Designing a nanobody against a DUF6894 domain

The site poses a mixed chemical problem: a binder must accommodate acidic side chains, nonpolar patches and exposed backbone, all close together. The target is a DUF6894 domain-containing protein from the Rhizobium/Agrobacterium group.

Target sequence: MPKFYFQLLDRDGVGATETGYEFETIEAAKAEARRVLAEMAAEGLPAAPLNMLSVELFDESRRPLAEIRLILEEIAK

Starting nanobody: QVQLVESGGGLVQAGDSLRLSCAASGRTSLNAANGWFRQALGKEREFVAVISRIAGNTYYTDSVKGRFTISRDNAKNTVYLQMNSLKPEDTAVYYCARAYTDDISKYDREGYYDYWGQGTQVTVSS

Predicted complex (target, then binder):
């Protein structure tokens, strides 16, 4: 099964995996990235300065494949 | 920042089961792995179990394999340790821990974990 690496970004910093995770397809790895992002949001919404949470997915050679972002904006009226 | 609080400890007899909980509260931080350690009186703290955030992979020290199960409730930000077939040798203070980075080669090392709970006592009488 192909291996994937993940990089998590929240208000406290960046946490990259040193562990490769096997998934049958890139679609399965992306689904896991979305699930993790949802967990991160439940633990704490994005905050300044980035106002963003993200999970970035890499292939076995550490090349970026996708980045899934959650962005919070407050629009004053 | 994040605060980890263990619960579910107590006094039980050999062969009994207990379920420990580790609830996280306060400001969230990156969470790559969640582990359980234990410390018996007069001994160094030892690794028990860990669950990865990605994929939910689990790893156990040999002495608890097949008896203990670590699990995670994503909705409650809570990690559990189900302890079955308890033995007097399992008597210890149990600590939960959280690691910021994910490195399988370091799961069994105390220094890998960034946040620790205060511990809950488990006592197994013969």
């Amino acid at each position: 099964m192909p291996k994937f690496y993940f990089q998590l970004l929240d208000r406290d910093g960046v946490g990259a995996t040193e562990t490769g995770y096997e998934f049958e397809t890139i679609e399965a790895a992306k689904a896991e990235a979305r699930r993790v992002l949802a967990e991160m949001a439940a633990e704490g919404l994005p905050a300044a300065p980035l106002n963003m949470l993200s999970v970035e997915l890499f292939d076995e050679s550490r090349r970026p494949l996708a980045e899934i972002r959650l962005i919070l904006e407050e629009i004053a009226k | 920042q994040v605060q980890l609080v263990e619960s579910g400890g107590g006094l039980v007899q050999a062969g009994d089961s207990l379920r420990l909980s580790c609830a996280a509260s306060g400001r969230t931080s990156l969470n790559a792995a969640n582990g359980w350690f234990r410390q018996a009186l007069g001994k160094e703290r030892e690794f028990v179990a860990v669950i990865s955030r990605i994929a939910g992979n689990t790893y156990y020290t040999d002495s608890v394999k097949g008896r203990f199960t670590i699990s995670r409730d994503n909705a409650k930000n809570t990690v559990y340790l189900q302890m079955n077939s308890l033995k007097p040798e399992d008597t210890a203070v149990y600590y939960c821990a959280r690691a910021y980075t994910d490195d399988i080669s370091k799961y069994d090392r105390e220094g890998y974990y960034d946040y620790w709970g205060q511990g809950t006592q488990v006592t197994v009488s013969s």

Nothing here is measured in a laboratory; every structure and outcome is computed. Numbering is sequential along each chain, not an antibody scheme. Mutated residues always belong to the binder, and the residues they touch to the target.

1. The first variant combines R53→T, I54→T and N57→Q in CDR2. R53 forms salt bridges with helix residues E39 and E43, I54 rests against F6, Y21 and V36, and N57 grazes Y21. Predicted affinity declines sharply. No reliable pose emerges, plausibly because charge pairing and nonpolar contact are removed together.

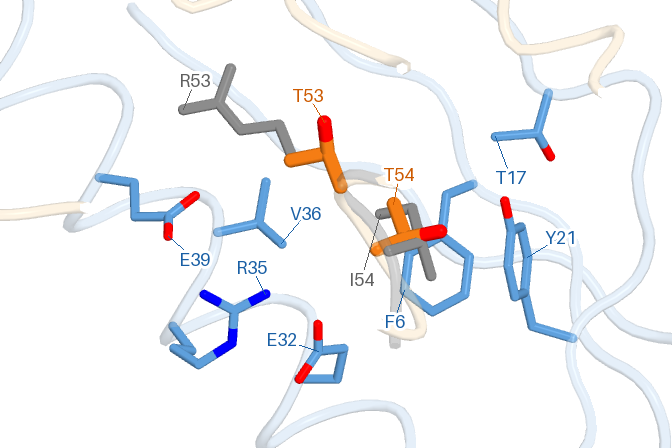
R53→T and I54→T, laid onto the earlier pose near target F6, Y21 and E39, with old side chains gray, new ones orange and target residues blue. Throughout, dashed lines are the polar contacts of just the one model drawn; a bond that most other predictions lack is treated as absent in the text.

2. Next come T28→D and L30→F in CDR1, with S52→I in CDR2. T28 hydrogen-bonds to the E43 backbone, L30 lies against L8, D10, G13 and V14, and S52 meets Y21. The modelled grip loosens. D28 sits beside D10 and D12, where like charges may repel, while F30 contacts L8 and G15 but loses the backbone bond to D10.

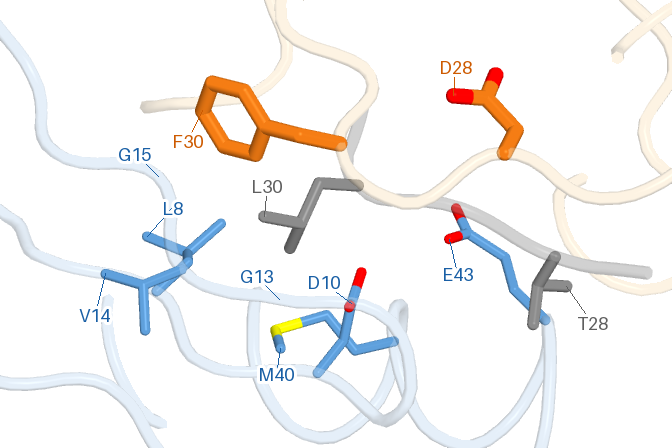
L30→F and T28→D near target L8, D10, G15 and E43.

3. R53→I and N57→T accompany D102→Q in CDR3. R53 holds its salt bridges, N57 skims Y21, and D102 hydrogen-bonds to Y21 and the E18 backbone. These mutations likely make a much looser binder. No dependable pose is found; disturbing polar contacts in both loops may be responsible.

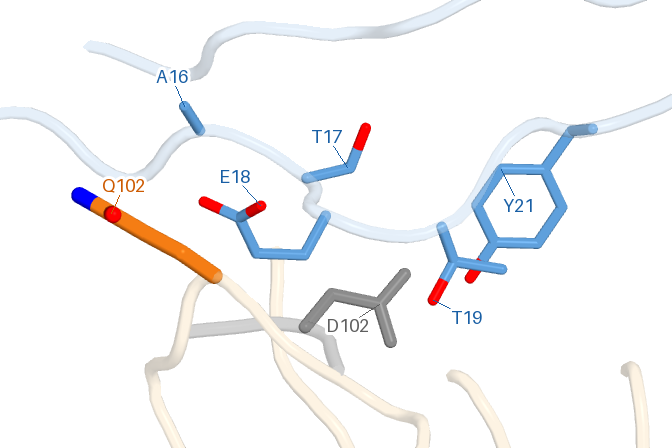
D102→Q, laid onto the earlier pose beside target T17, E18 and Y21.

4. A32→L in CDR1 and T101→I in CDR3 replace residues with no steady target contact. The predicted interaction is strengthened, and this variant becomes the running best. L32 reaches L8 and G15, while I101 brushes A16 and E18, and binder D102 gains a backbone bond to A16. Covering more of this strand probably helps, though the mutations share the credit.

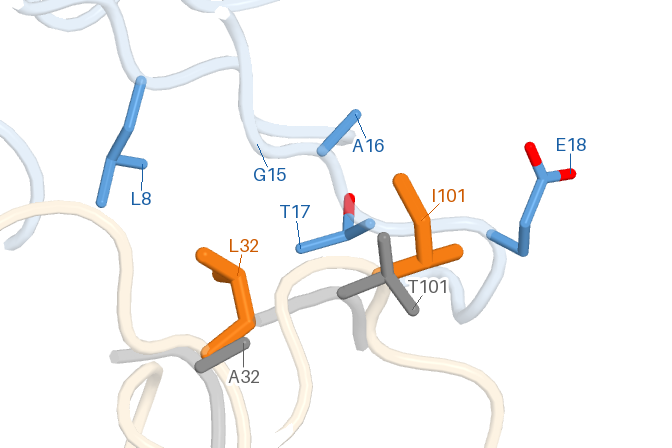
A32→L and T101→I along target L8, G15, A16 and E18.

5. I54→E is paired with I104→L in CDR3. I54 leans on F6 and Y21, and I104 touches T19 and bonds to it through the backbone. Computed affinity falls steeply. The pose becomes uncertain, perhaps because a carboxylate is costly to bury against aromatic rings.

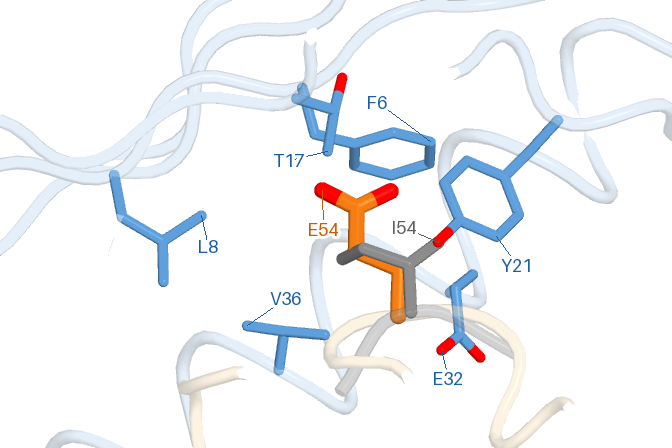
I54→E, laid onto the earlier pose near target F6, Y21 and E32.

6. R53→A and I104→H replace the partners of E39 and E43 and of T19, respectively. The predicted grip loosens greatly. No pose can be trusted. Alanine cannot pair with the glutamates, a likely cost, although histidine may contribute.

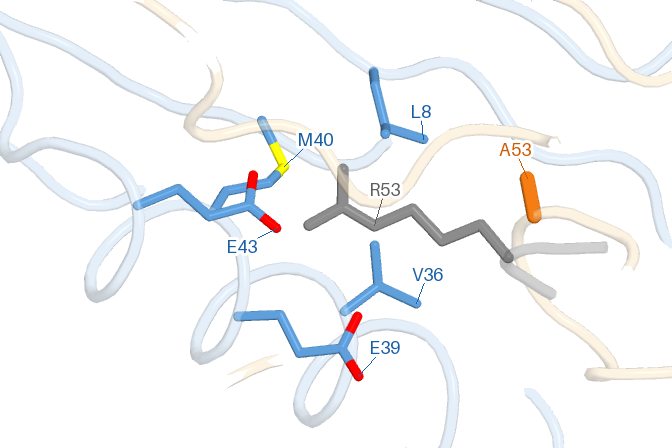
R53→A, laid onto the earlier pose near target V36, E39 and E43.

7. I54→L and I101→L exchange isomers at positions touching F6 and Y21, and lightly A16 and E18. The pair likely makes a far looser binder than the running best. Yet L54 keeps both aromatic partners and adds T17, and L101 settles against A16 and E18. The contacts do not explain the loss.

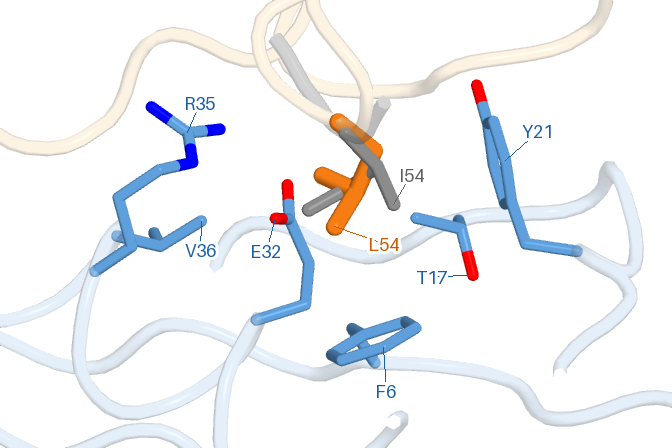
I54→L beside target F6, T17 and Y21.

8. S29→K in CDR1 comes with S52→T. S29 hydrogen-bonds to D10, and S52 now only grazes Y21. The modelled interaction is strengthened, and both mutations carry forward. K29 makes a backbone bond to D10 and stretches across M40, E43, G44 and L53, while T52 stays peripheral. Lysine's long chain and positive tip plausibly suit this partly nonpolar, partly acidic patch.

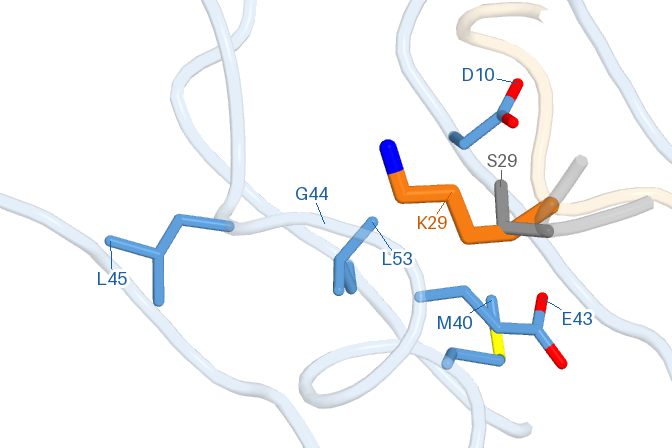
S29→K among target D10, M40, E43, G44 and L53.

9. N57→R joins Y100→T and I104→S in CDR3. N57 skims Y21, Y100 pairs backbone to backbone with A16, and I104 contacts T19. Predicted affinity improves, and all three enter the running best. R57 lies against Y21, T100 preserves the backbone pairing, and S104 adds a hydrogen bond to T19. Either new contact could account for the gain.

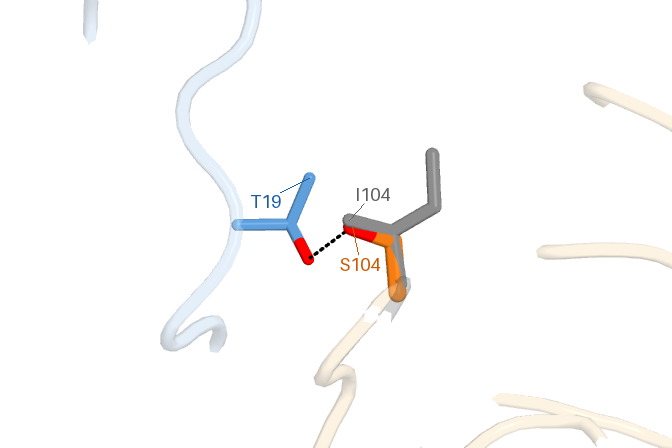
I104→S beside target T19.

10. K29→S, T52→I and R57→P alter the residue spanning M40 to L53 and two neighbors of Y21. The computed grip loosens severely. S29 merely brushes D10 and D12, I52 remains peripheral, and P57 leaves the target. Losing the reach of both long, basic side chains is the probable cause.

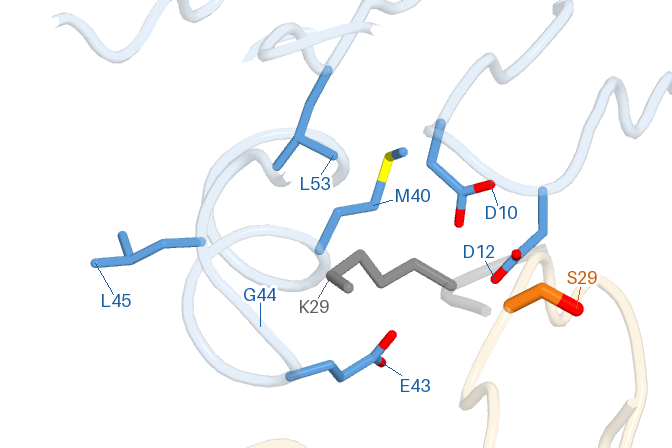
K29→S near target D10, D12, M40 and L53.

11. R27→E in CDR1 accompanies R53→T and Y107→I in CDR3. R27 pairs with D12 near the like-charged R11, R53 bridges to E39 and E43, and Y107 grazes T19 and Y21. The result is likely a much looser binder. E27 pairs with R11 and I107 loses contact. T53 keeps a backbone bond to R35 but forfeits the salt bridges, which the new pairing apparently cannot replace.

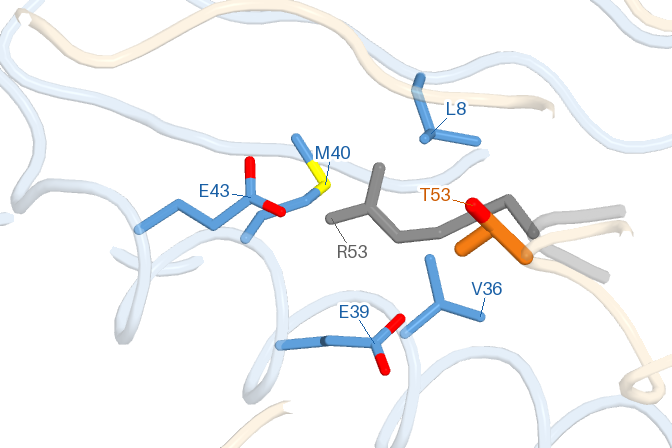
R53→T facing target V36, E39 and E43.

12. R27→N and L32→V change the partner of D12 and the residue covering L8, G15 and A16. The predicted interaction is roughly preserved, and the running best stands. N27 hydrogen-bonds to D10 and D12, V32 retains only L8, and binder K29 gains a salt bridge to D10. The new polar contacts may offset the losses.

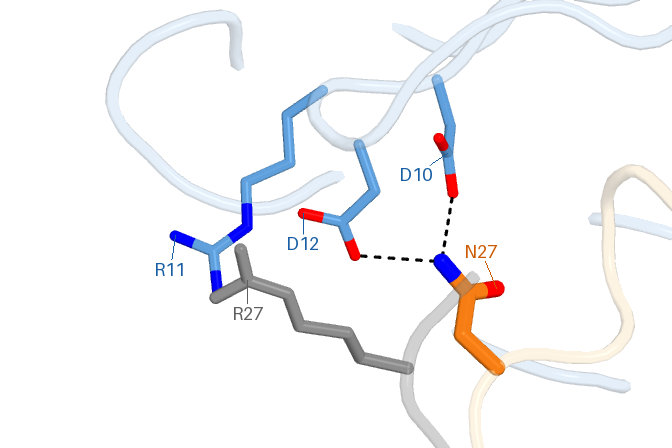
R27→N beside target D10, R11 and D12.

13. I54→L is combined with D103→G and S104→G. The old residues touch F6 and Y21, E18, and T19, respectively. Modelled affinity declines sharply. L54 again adds T17, while the glycines scarcely reach the target and the bonds from binder position 104 to T19 vanish. A more flexible CDR3 may be to blame, but leucine 54 also appeared in variant 7.

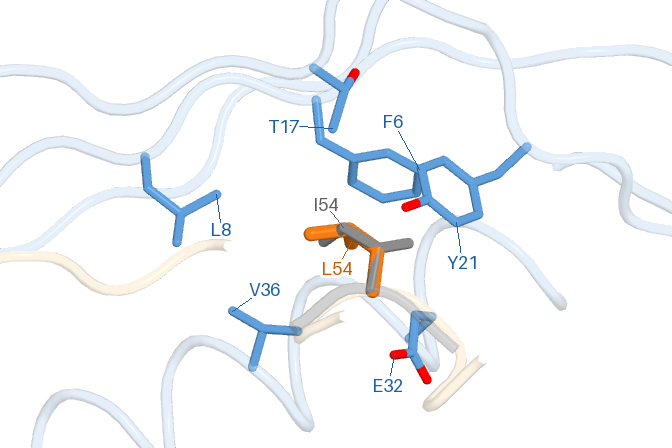
I54→L near target F6, T17, Y21 and V36.

14. R27→L and R53→Q remove the arginines paired with D12 and with E39 and E43. The predicted grip loosens greatly. L27 only skirts D10, R11 and D12, and Q53 touches R35 and V36 without salt bridges. Since variant 12 tolerates losing R27, the missing charge at position 53 is the stronger suspect.

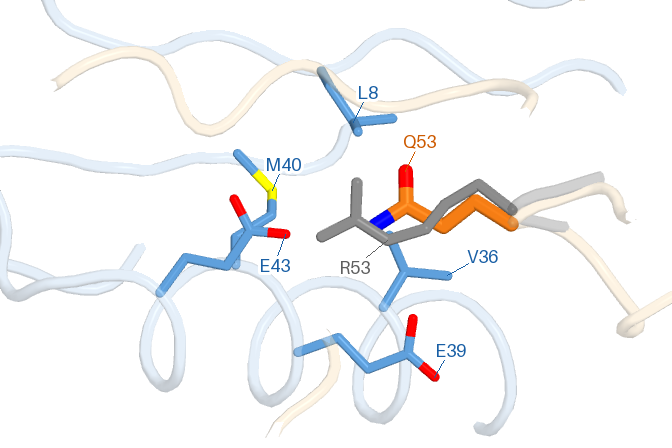
R53→Q facing target V36, E39 and E43.

15. T52→P, R53→Y and T100→V alter a light contact with Y21, the helix salt bridges and the backbone pairing with A16. They likely make a far looser binder. P52 stays marginal and V100 loses the pairing. Y53 contacts L8, V36, E39, M40 and E43, with new hydrogen bonds, yet this broad neutral contact seems unable to cover the combined losses.

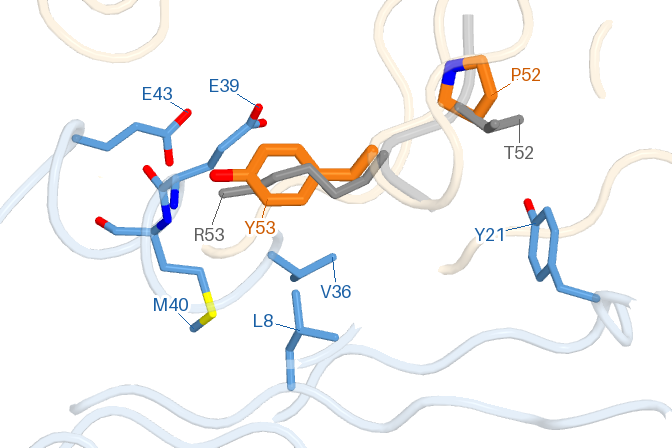
R53→Y and T52→P near target Y21, E39, M40 and E43.

16. R27→S and Y107→L replace the partner of D12 and a residue grazing T19 and Y21. The computed interaction is about preserved, so neither is kept. S27 hydrogen-bonds to D12, and L107 makes no steady contact. A neutral polar side chain seems sufficient at position 27, perhaps because it also avoids repulsion from R11.

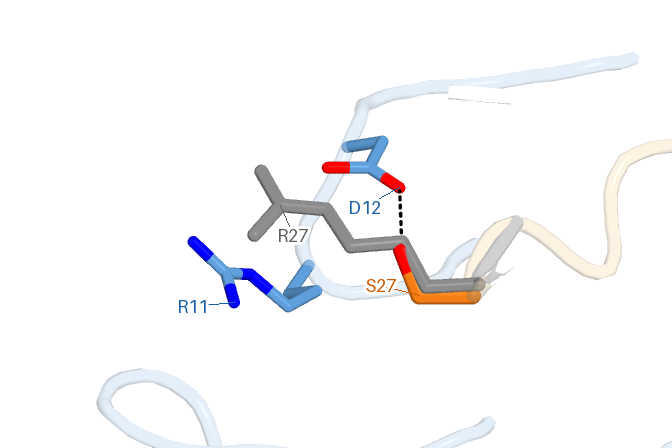
R27→S beside target R11 and D12.

17. L30→F and L32→H change the leucines covering the stretch from L8 to A16. Predicted affinity falls steeply. F30 trades L9 for G15, H32 keeps only L8, and binder T28 loses its bond to D10. The rings may fit this surface poorly; F30 also featured in the weaker variant 2.

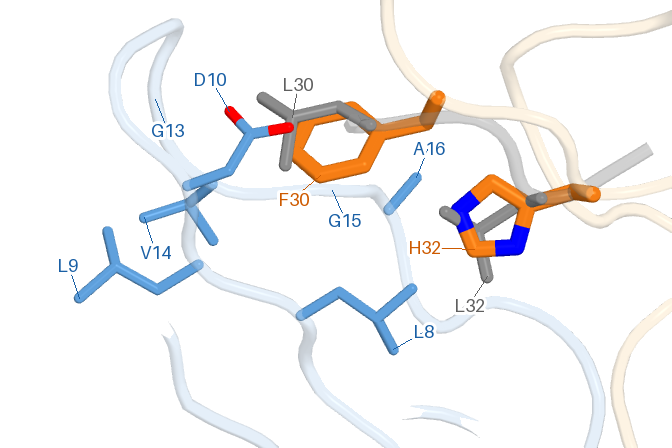
L30→F and L32→H over target L8, D10, V14, G15 and A16.

The best design overall is variant 9, carrying S29→K, A32→L, S52→T, N57→R, Y100→T, T101→I and I104→S. Its interface is confidently modelled, and it is predicted to bind far better than the start.

Final sequence: QVQLVESGGGLVQAGDSLRLSCAASGRTKLNLANGWFRQALGKEREFVAVITRIAGRTYYTDSVKGRFTISRDNAKNTVYLQMNSLKPEDTAVYYCARATIDDSSKYDREGYYDYWGQGTQVTVSS

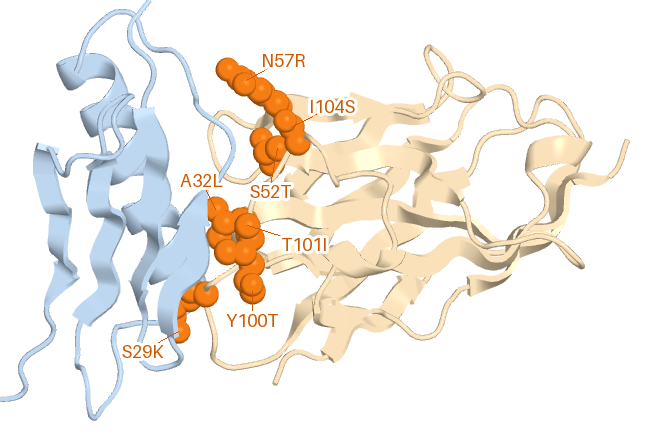
The final complex, with the target pale blue, the binder pale orange and side chains that differ from the start as orange spheres.

What does this target want? Mutations came in groups, so each preference is an inference. On the helix side, the predictions favor arginine at binder position 53, facing target E39 and E43, and lysine at 29, reaching M40 and L53. They favor leucines at 30 and 32 over target L8, and isoleucine at 54 against F6 and Y21.

Along the target's A16 to T19 stretch, they favor backbone pairing through binder T100 and D102, with I101 alongside and a small hydroxyl side chain at 104. Arginine at 57 adds contact with target Y21, while position 27 tolerates neutral polar residues. The predictions argue against an uncharged residue at 53, even a conservative swap at 54, rings at 30 and 32, an acid at 28, and glycines at 103 and 104.